Engineer: The target is dUTPase from Erysipelothrix sp.: MINELYAIQKQLNDRILIEHNLDIESVINKQYLAFLVELGELANETRTFKYWSLKGPAAKSVIIEEFSDVLHFLLTLGLQLDRPHLEFYNEKIELDMTDLFLSVYNDANVVRHYKSTFVFVRMWNTLMQIATLLGFSEQEVFDSYMAKNRINHQRQDDGY

The starting minibinder is: MVSEADIEFLIRQGKKVRDDEEYDKIVNDFAVFLMLTPNDKERRKAIERFFKALNYSPEEQKEFLERLKKVFLKRPKGFGGKEFLKFLLR

Analyst: Every structure and outcome here is computed by prediction, and none is measured.

Engineer: The first mutant has V2A, D6E and M35L. Binder Val2 and Asp6 touch target Phe118, Asp6 pairs with target Arg122, and binder Met35 meets target Tyr114. Does this weaken binding?

Analyst: Yes, it is predicted to be far weaker. Glu6 and Leu35 keep their partners, but Ala2 leaves Phe118, and binder Met1 loses its backbone hydrogen bond to Arg122. The binder's N-terminus may have loosened.

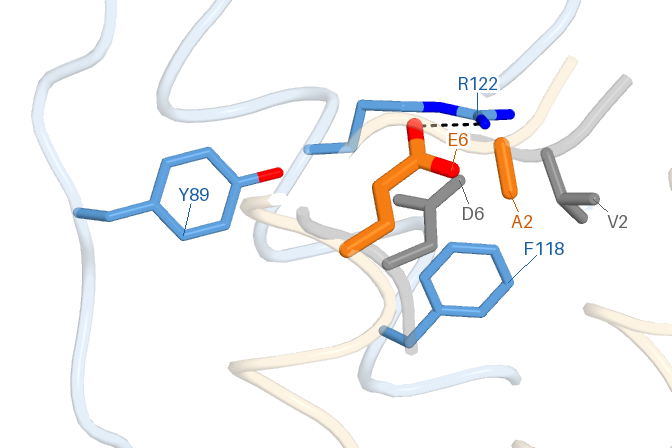
D6E and V2A near target Tyr89, Phe118 and Arg122, with old side chains gray, new ones orange and target residues blue. Each close-up shows one of several predicted models, with close polar atoms joined by dashes; the text counts only contacts that most of the models share.

Engineer: Next, A5E, F9K and Q13K, in the first helix. Ala5 touches target Tyr89, Phe9 lies against target Thr117, Phe118 and Val121, and Gln13 hydrogen-bonds to target Arg83. How well does this bind?

Analyst: Probably far less well, and it cannot be placed reliably. Lysines beside a hydrophobic patch and an arginine are plausible causes.

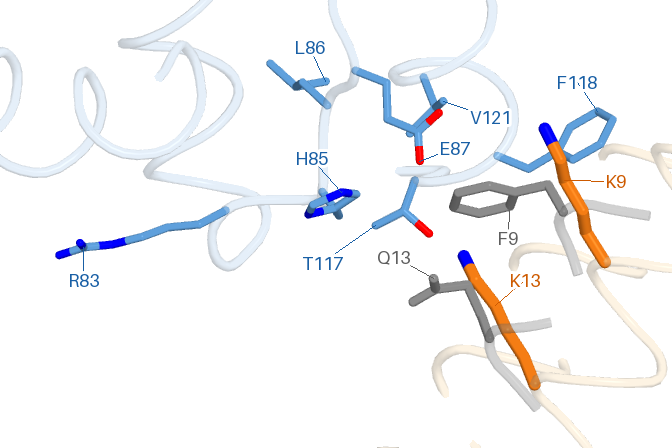
F9K and Q13K with target Arg83, Thr117, Phe118 and Val121.

Engineer: Characterise K16L, R18E and D29F. Binder Lys16 pairs with target Glu87, and binder Arg18 has no steady partner. Asp29, in the second helix, hydrogen-bonds to target Ser116 and the backbone of Thr117 and Phe118.

Analyst: Predicted binding is severely impaired, with no dependable arrangement. Phenylalanine cannot make those hydrogen bonds, nor leucine the salt bridge, so either could matter.

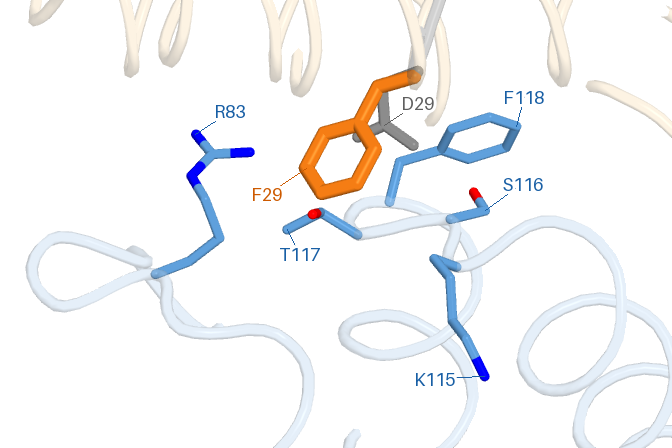
D29F laid onto the earlier design's pose, near target Ser116, Thr117 and Phe118.

Engineer: Binder Phe33 contacts target Phe118, and Pro76, in a binder loop, contacts target His113. Do F33T and P76Y increase binding, decrease it or leave it unchanged?

Analyst: A large decrease is predicted, and the placement is uncertain. Threonine may cover Phe118 poorly, or the loop may need proline's rigidity.

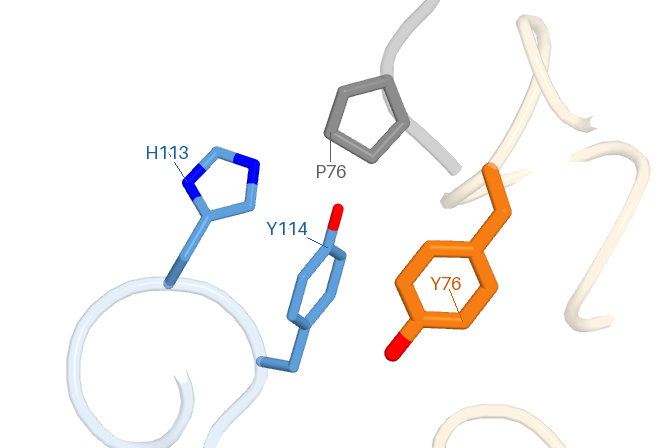
P76Y laid onto the earlier design's pose, near target His113 and Tyr114.

Engineer: Now A5R, L10I and R75H. Binder Ala5 touches target Tyr89, binder Leu10 touches target Phe118, and Arg75, in a binder loop, has no lasting contact. Up, down or flat?

Analyst: Up, by prediction, so this becomes the baseline. Arg5 keeps Tyr89 and adds a salt bridge to target Glu91, Ile10 stays on Phe118, and His75 reaches target Tyr114. Both added contacts may help, but the credit cannot be divided.

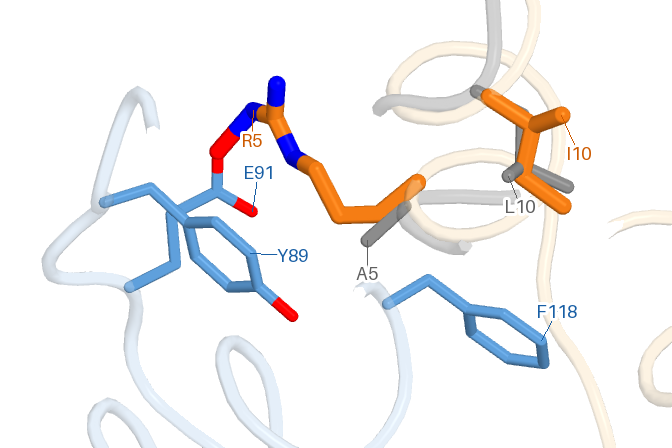
A5R and L10I with target Tyr89, Glu91 and Phe118.

Engineer: Binder Lys25 hydrogen-bonds to target Asp82's backbone and lies against the like-charged target Arg83. Binder Asn28 hydrogen-bonds to target Tyr114's backbone. Is the K25S, N28D mutant a stronger binder?

Analyst: No, it is predicted to be weaker. Ser25 bonds to Arg83, but binder Gln13 stops doing so, and both backbone bonds vanish. Aspartate lacks asparagine's hydrogen-bond donor, which may explain why Asp28 disengages.

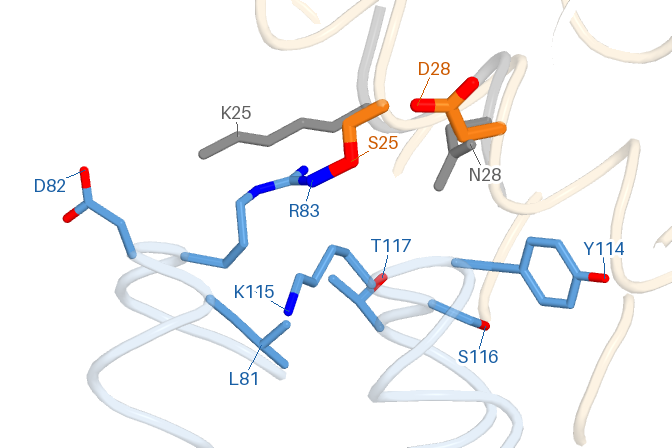
K25S and N28D near target Asp82, Arg83 and Tyr114.

Engineer: Take D6A, V32A and F33L. All these binder positions touch target Phe118. Asp6 also pairs with target Arg122, and Val32 meets target Tyr114 and Ser116. Is binding weakened?

Analyst: Yes, greatly, in the prediction. The smaller side chains still reach Phe118, but the salt bridge and Ser116 contact go, as do the contacts of binder Met1, Val2 and Asn28. New hydrophobic contacts nearby apparently fail to compensate.

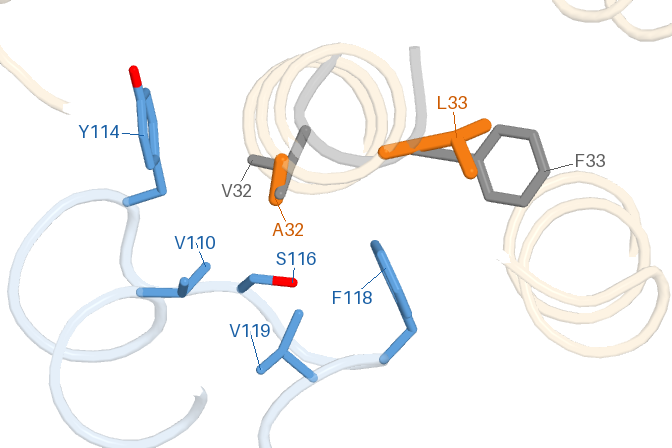
V32A and F33L near target Tyr114, Ser116 and Phe118.

Engineer: Binder Gln13 hydrogen-bonds to target Arg83, while binder Leu36 only grazes target Phe118, Val119 and Arg122. How does binding fare after Q13G and L36H?

Analyst: Probably far worse. Gly13 loses contact, His36 meets target Val110, and binder Asp29 sits less snugly against target Ser116. Glycine may destabilise the helix, and histidine may suit these largely nonpolar surroundings poorly.

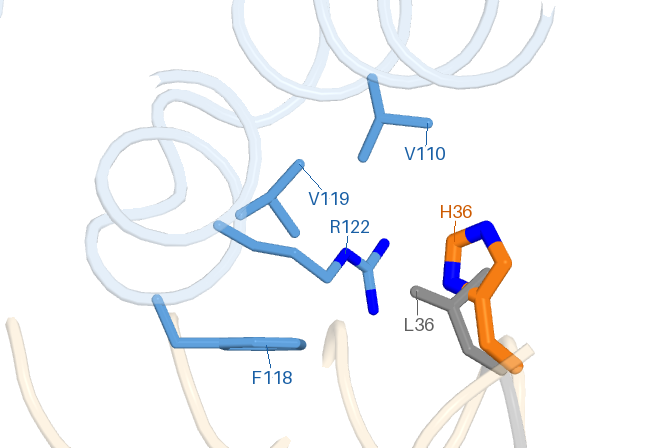
L36H with target Val110, Phe118, Val119 and Arg122.

Engineer: Characterise R5E, N28R and F33Y. Binder Arg5 engages target Tyr89 and Glu91, binder Asn28 bonds to target Tyr114's backbone, and binder Phe33 touches target Phe118.

Analyst: Impaired binding is predicted. Tyr33 stays on Phe118, but Arg28 only brushes the target and Glu5 disengages, perhaps repelled by Glu91. The salt bridge from binder Lys16 to target Glu87 also goes.

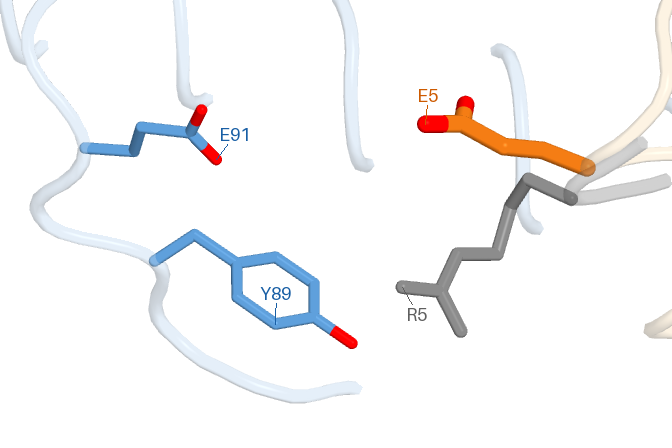
R5E with target Tyr89 and Glu91.

Engineer: Binder Phe9 rests against target Thr117, Phe118 and Val121, and binder Phe33 against Phe118. How would you classify the effect of F9Y with F33Y?

Analyst: Predicted binding increases, and the baseline takes on both. Tyr9 keeps Phe118 and Val121, reaches target Tyr89 and hydrogen-bonds to target Glu87's backbone. Binder Gln13 switches from target Arg83 to Glu87, and binder Arg5 bonds to target Lys92's backbone. Tyr33 keeps its partner, so Tyr9's hydroxyl is the likelier contributor, though it is not isolated.

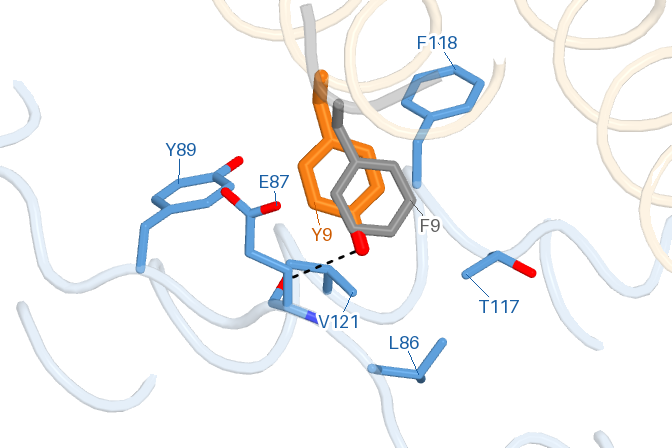
F9Y with target Glu87, Tyr89, Phe118 and Val121.

Engineer: Next, R12Q, Q13L and D29K. Binder Arg12 and Gln13 bond to target Glu87, and binder Asp29 to the target's Ser116 to Phe118 stretch. Up, down or flat?

Analyst: Sharply down in the prediction, with no trustworthy binding geometry. Glu87 loses a countercharge and a donor, and lysine cannot accept hydrogen bonds as aspartate does. Any of these could contribute.

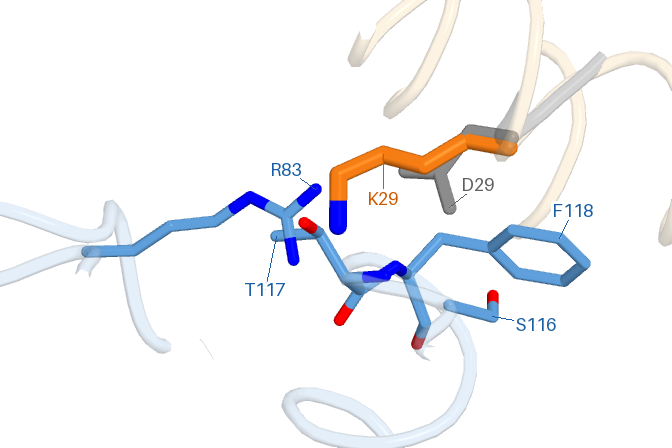
D29K laid onto the earlier design's pose, near target Ser116, Thr117 and Phe118.

Engineer: Binder Arg5 engages target Tyr89, Glu91 and the Lys92 backbone, and binder Tyr33 touches target Phe118. Do R5W and Y33L make a stronger binder?

Analyst: No, a weaker one is expected. Trp5 lies against Tyr89 and Glu91 without the salt bridge or backbone bond, and binder Tyr9 leaves Tyr89. Leu33 still touches Phe118. Bulk may be a poor substitute for Arg5's charge.

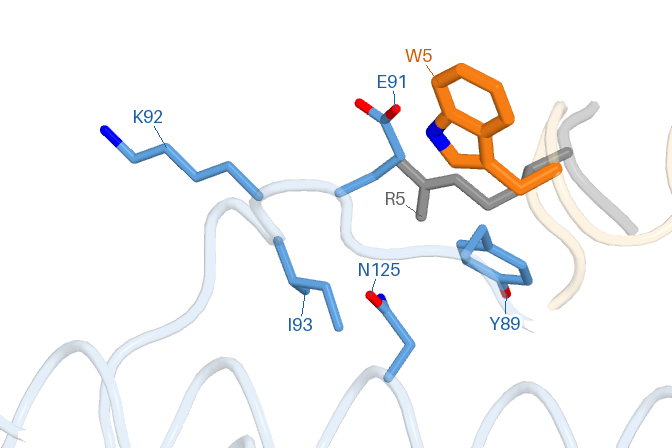
R5W with target Tyr89, Glu91 and Lys92.

Engineer: Consider V2Q, D29G and F79M. Binder Val2 touches target Phe118, binder Asp29 bonds along target Ser116 to Phe118, and binder Phe79 has no steady contact. Do these weaken binding?

Analyst: Yes, the predicted loss is large, and the complex is poorly defined. Gly29 has no side chain for those bonds, though a polar Gln2 beside Phe118 could also hurt.

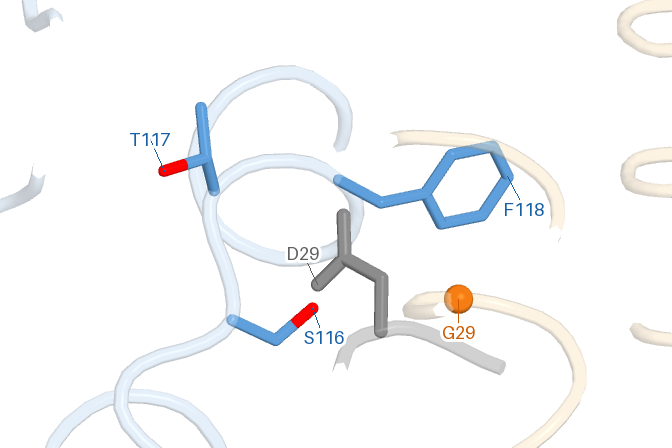
D29G with target Ser116, Thr117 and Phe118.

Engineer: Binder Tyr9 bonds to target Glu87's backbone, and binder Asn28 to target Tyr114's. How well does the Y9F, N28R mutant bind?

Analyst: Probably far less well. Phe9 returns to target Thr117, Phe118 and Val121, binder Gln13 swings back to target Arg83, and Arg28 hardly reaches Tyr114. Losing either backbone bond could be responsible.

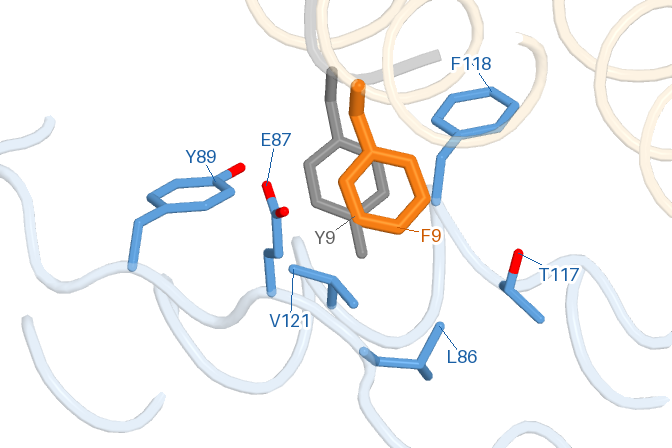
Y9F with target Glu87, Thr117, Phe118 and Val121.

Engineer: Characterise N28H and D29T. Binder Asn28 bonds to target Tyr114's backbone, and binder Asp29 nestles against target Ser116 to Phe118, hydrogen-bonding there.

Analyst: Predicted binding is greatly impaired, although both positions keep their hydrogen bonds. Thr29 fits less closely, and binder Tyr9 shifts its bond from target Glu87 to His85. These changes do not clearly explain so large a drop.

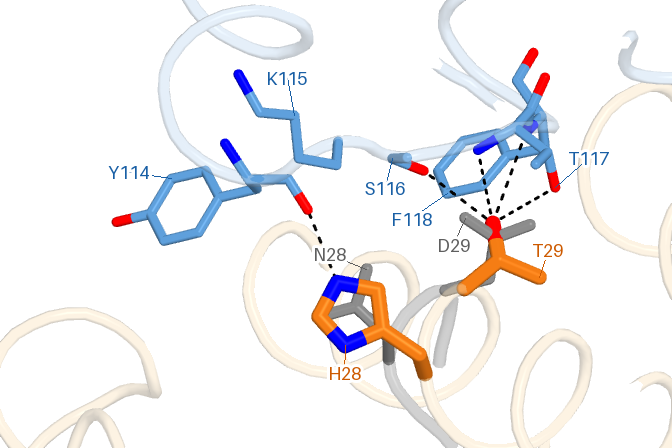
D29T and N28H near target Tyr114, Ser116, Thr117 and Phe118.

Engineer: Which design is best overall?

Analyst: The baseline carrying A5R, F9Y, L10I, F33Y and R75H. It is predicted to bind far better than the start, with a confidently modelled interface: MVSERDIEYIIRQGKKVRDDEEYDKIVNDFAVYLMLTPNDKERRKAIERFFKALNYSPEEQKEFLERLKKVFLKHPKGFGGKEFLKFLLR

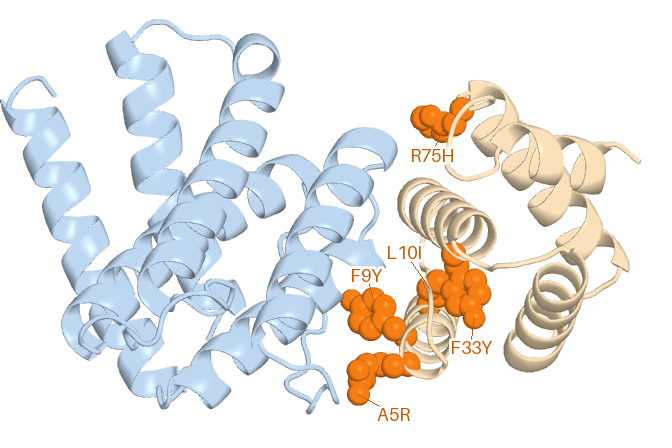
The whole final complex, target pale blue and binder pale orange, with side chains that differ from the start as orange spheres.

Engineer: What does this target want from a binder?

Analyst: The predictions favor surrounding target Phe118 with hydrophobic side chains: binder Val2, Tyr9, Ile10, Val32 and an aromatic residue at 33. Binder Met35 and His75 cover target Tyr114.

Around that core, they favor specific polar partners. Binder Asp29 bonds along target Ser116 to Phe118, and every mutant replacing it fares far worse. Binder Asn28 and Tyr9 bond to the target backbone at Tyr114 and Glu87. Binder Arg5 pairs with target Glu91, and binder Asp6 with target Arg122, while binder Arg12, Gln13 and Lys16 attend to Glu87.

They disfavor shrinking the hydrophobic core or adding charge to it, putting an acid at binder position 5, introducing glycine into the helices and giving up bonds to the target backbone. Because the mutations come in groups, each single-position preference remains an inference.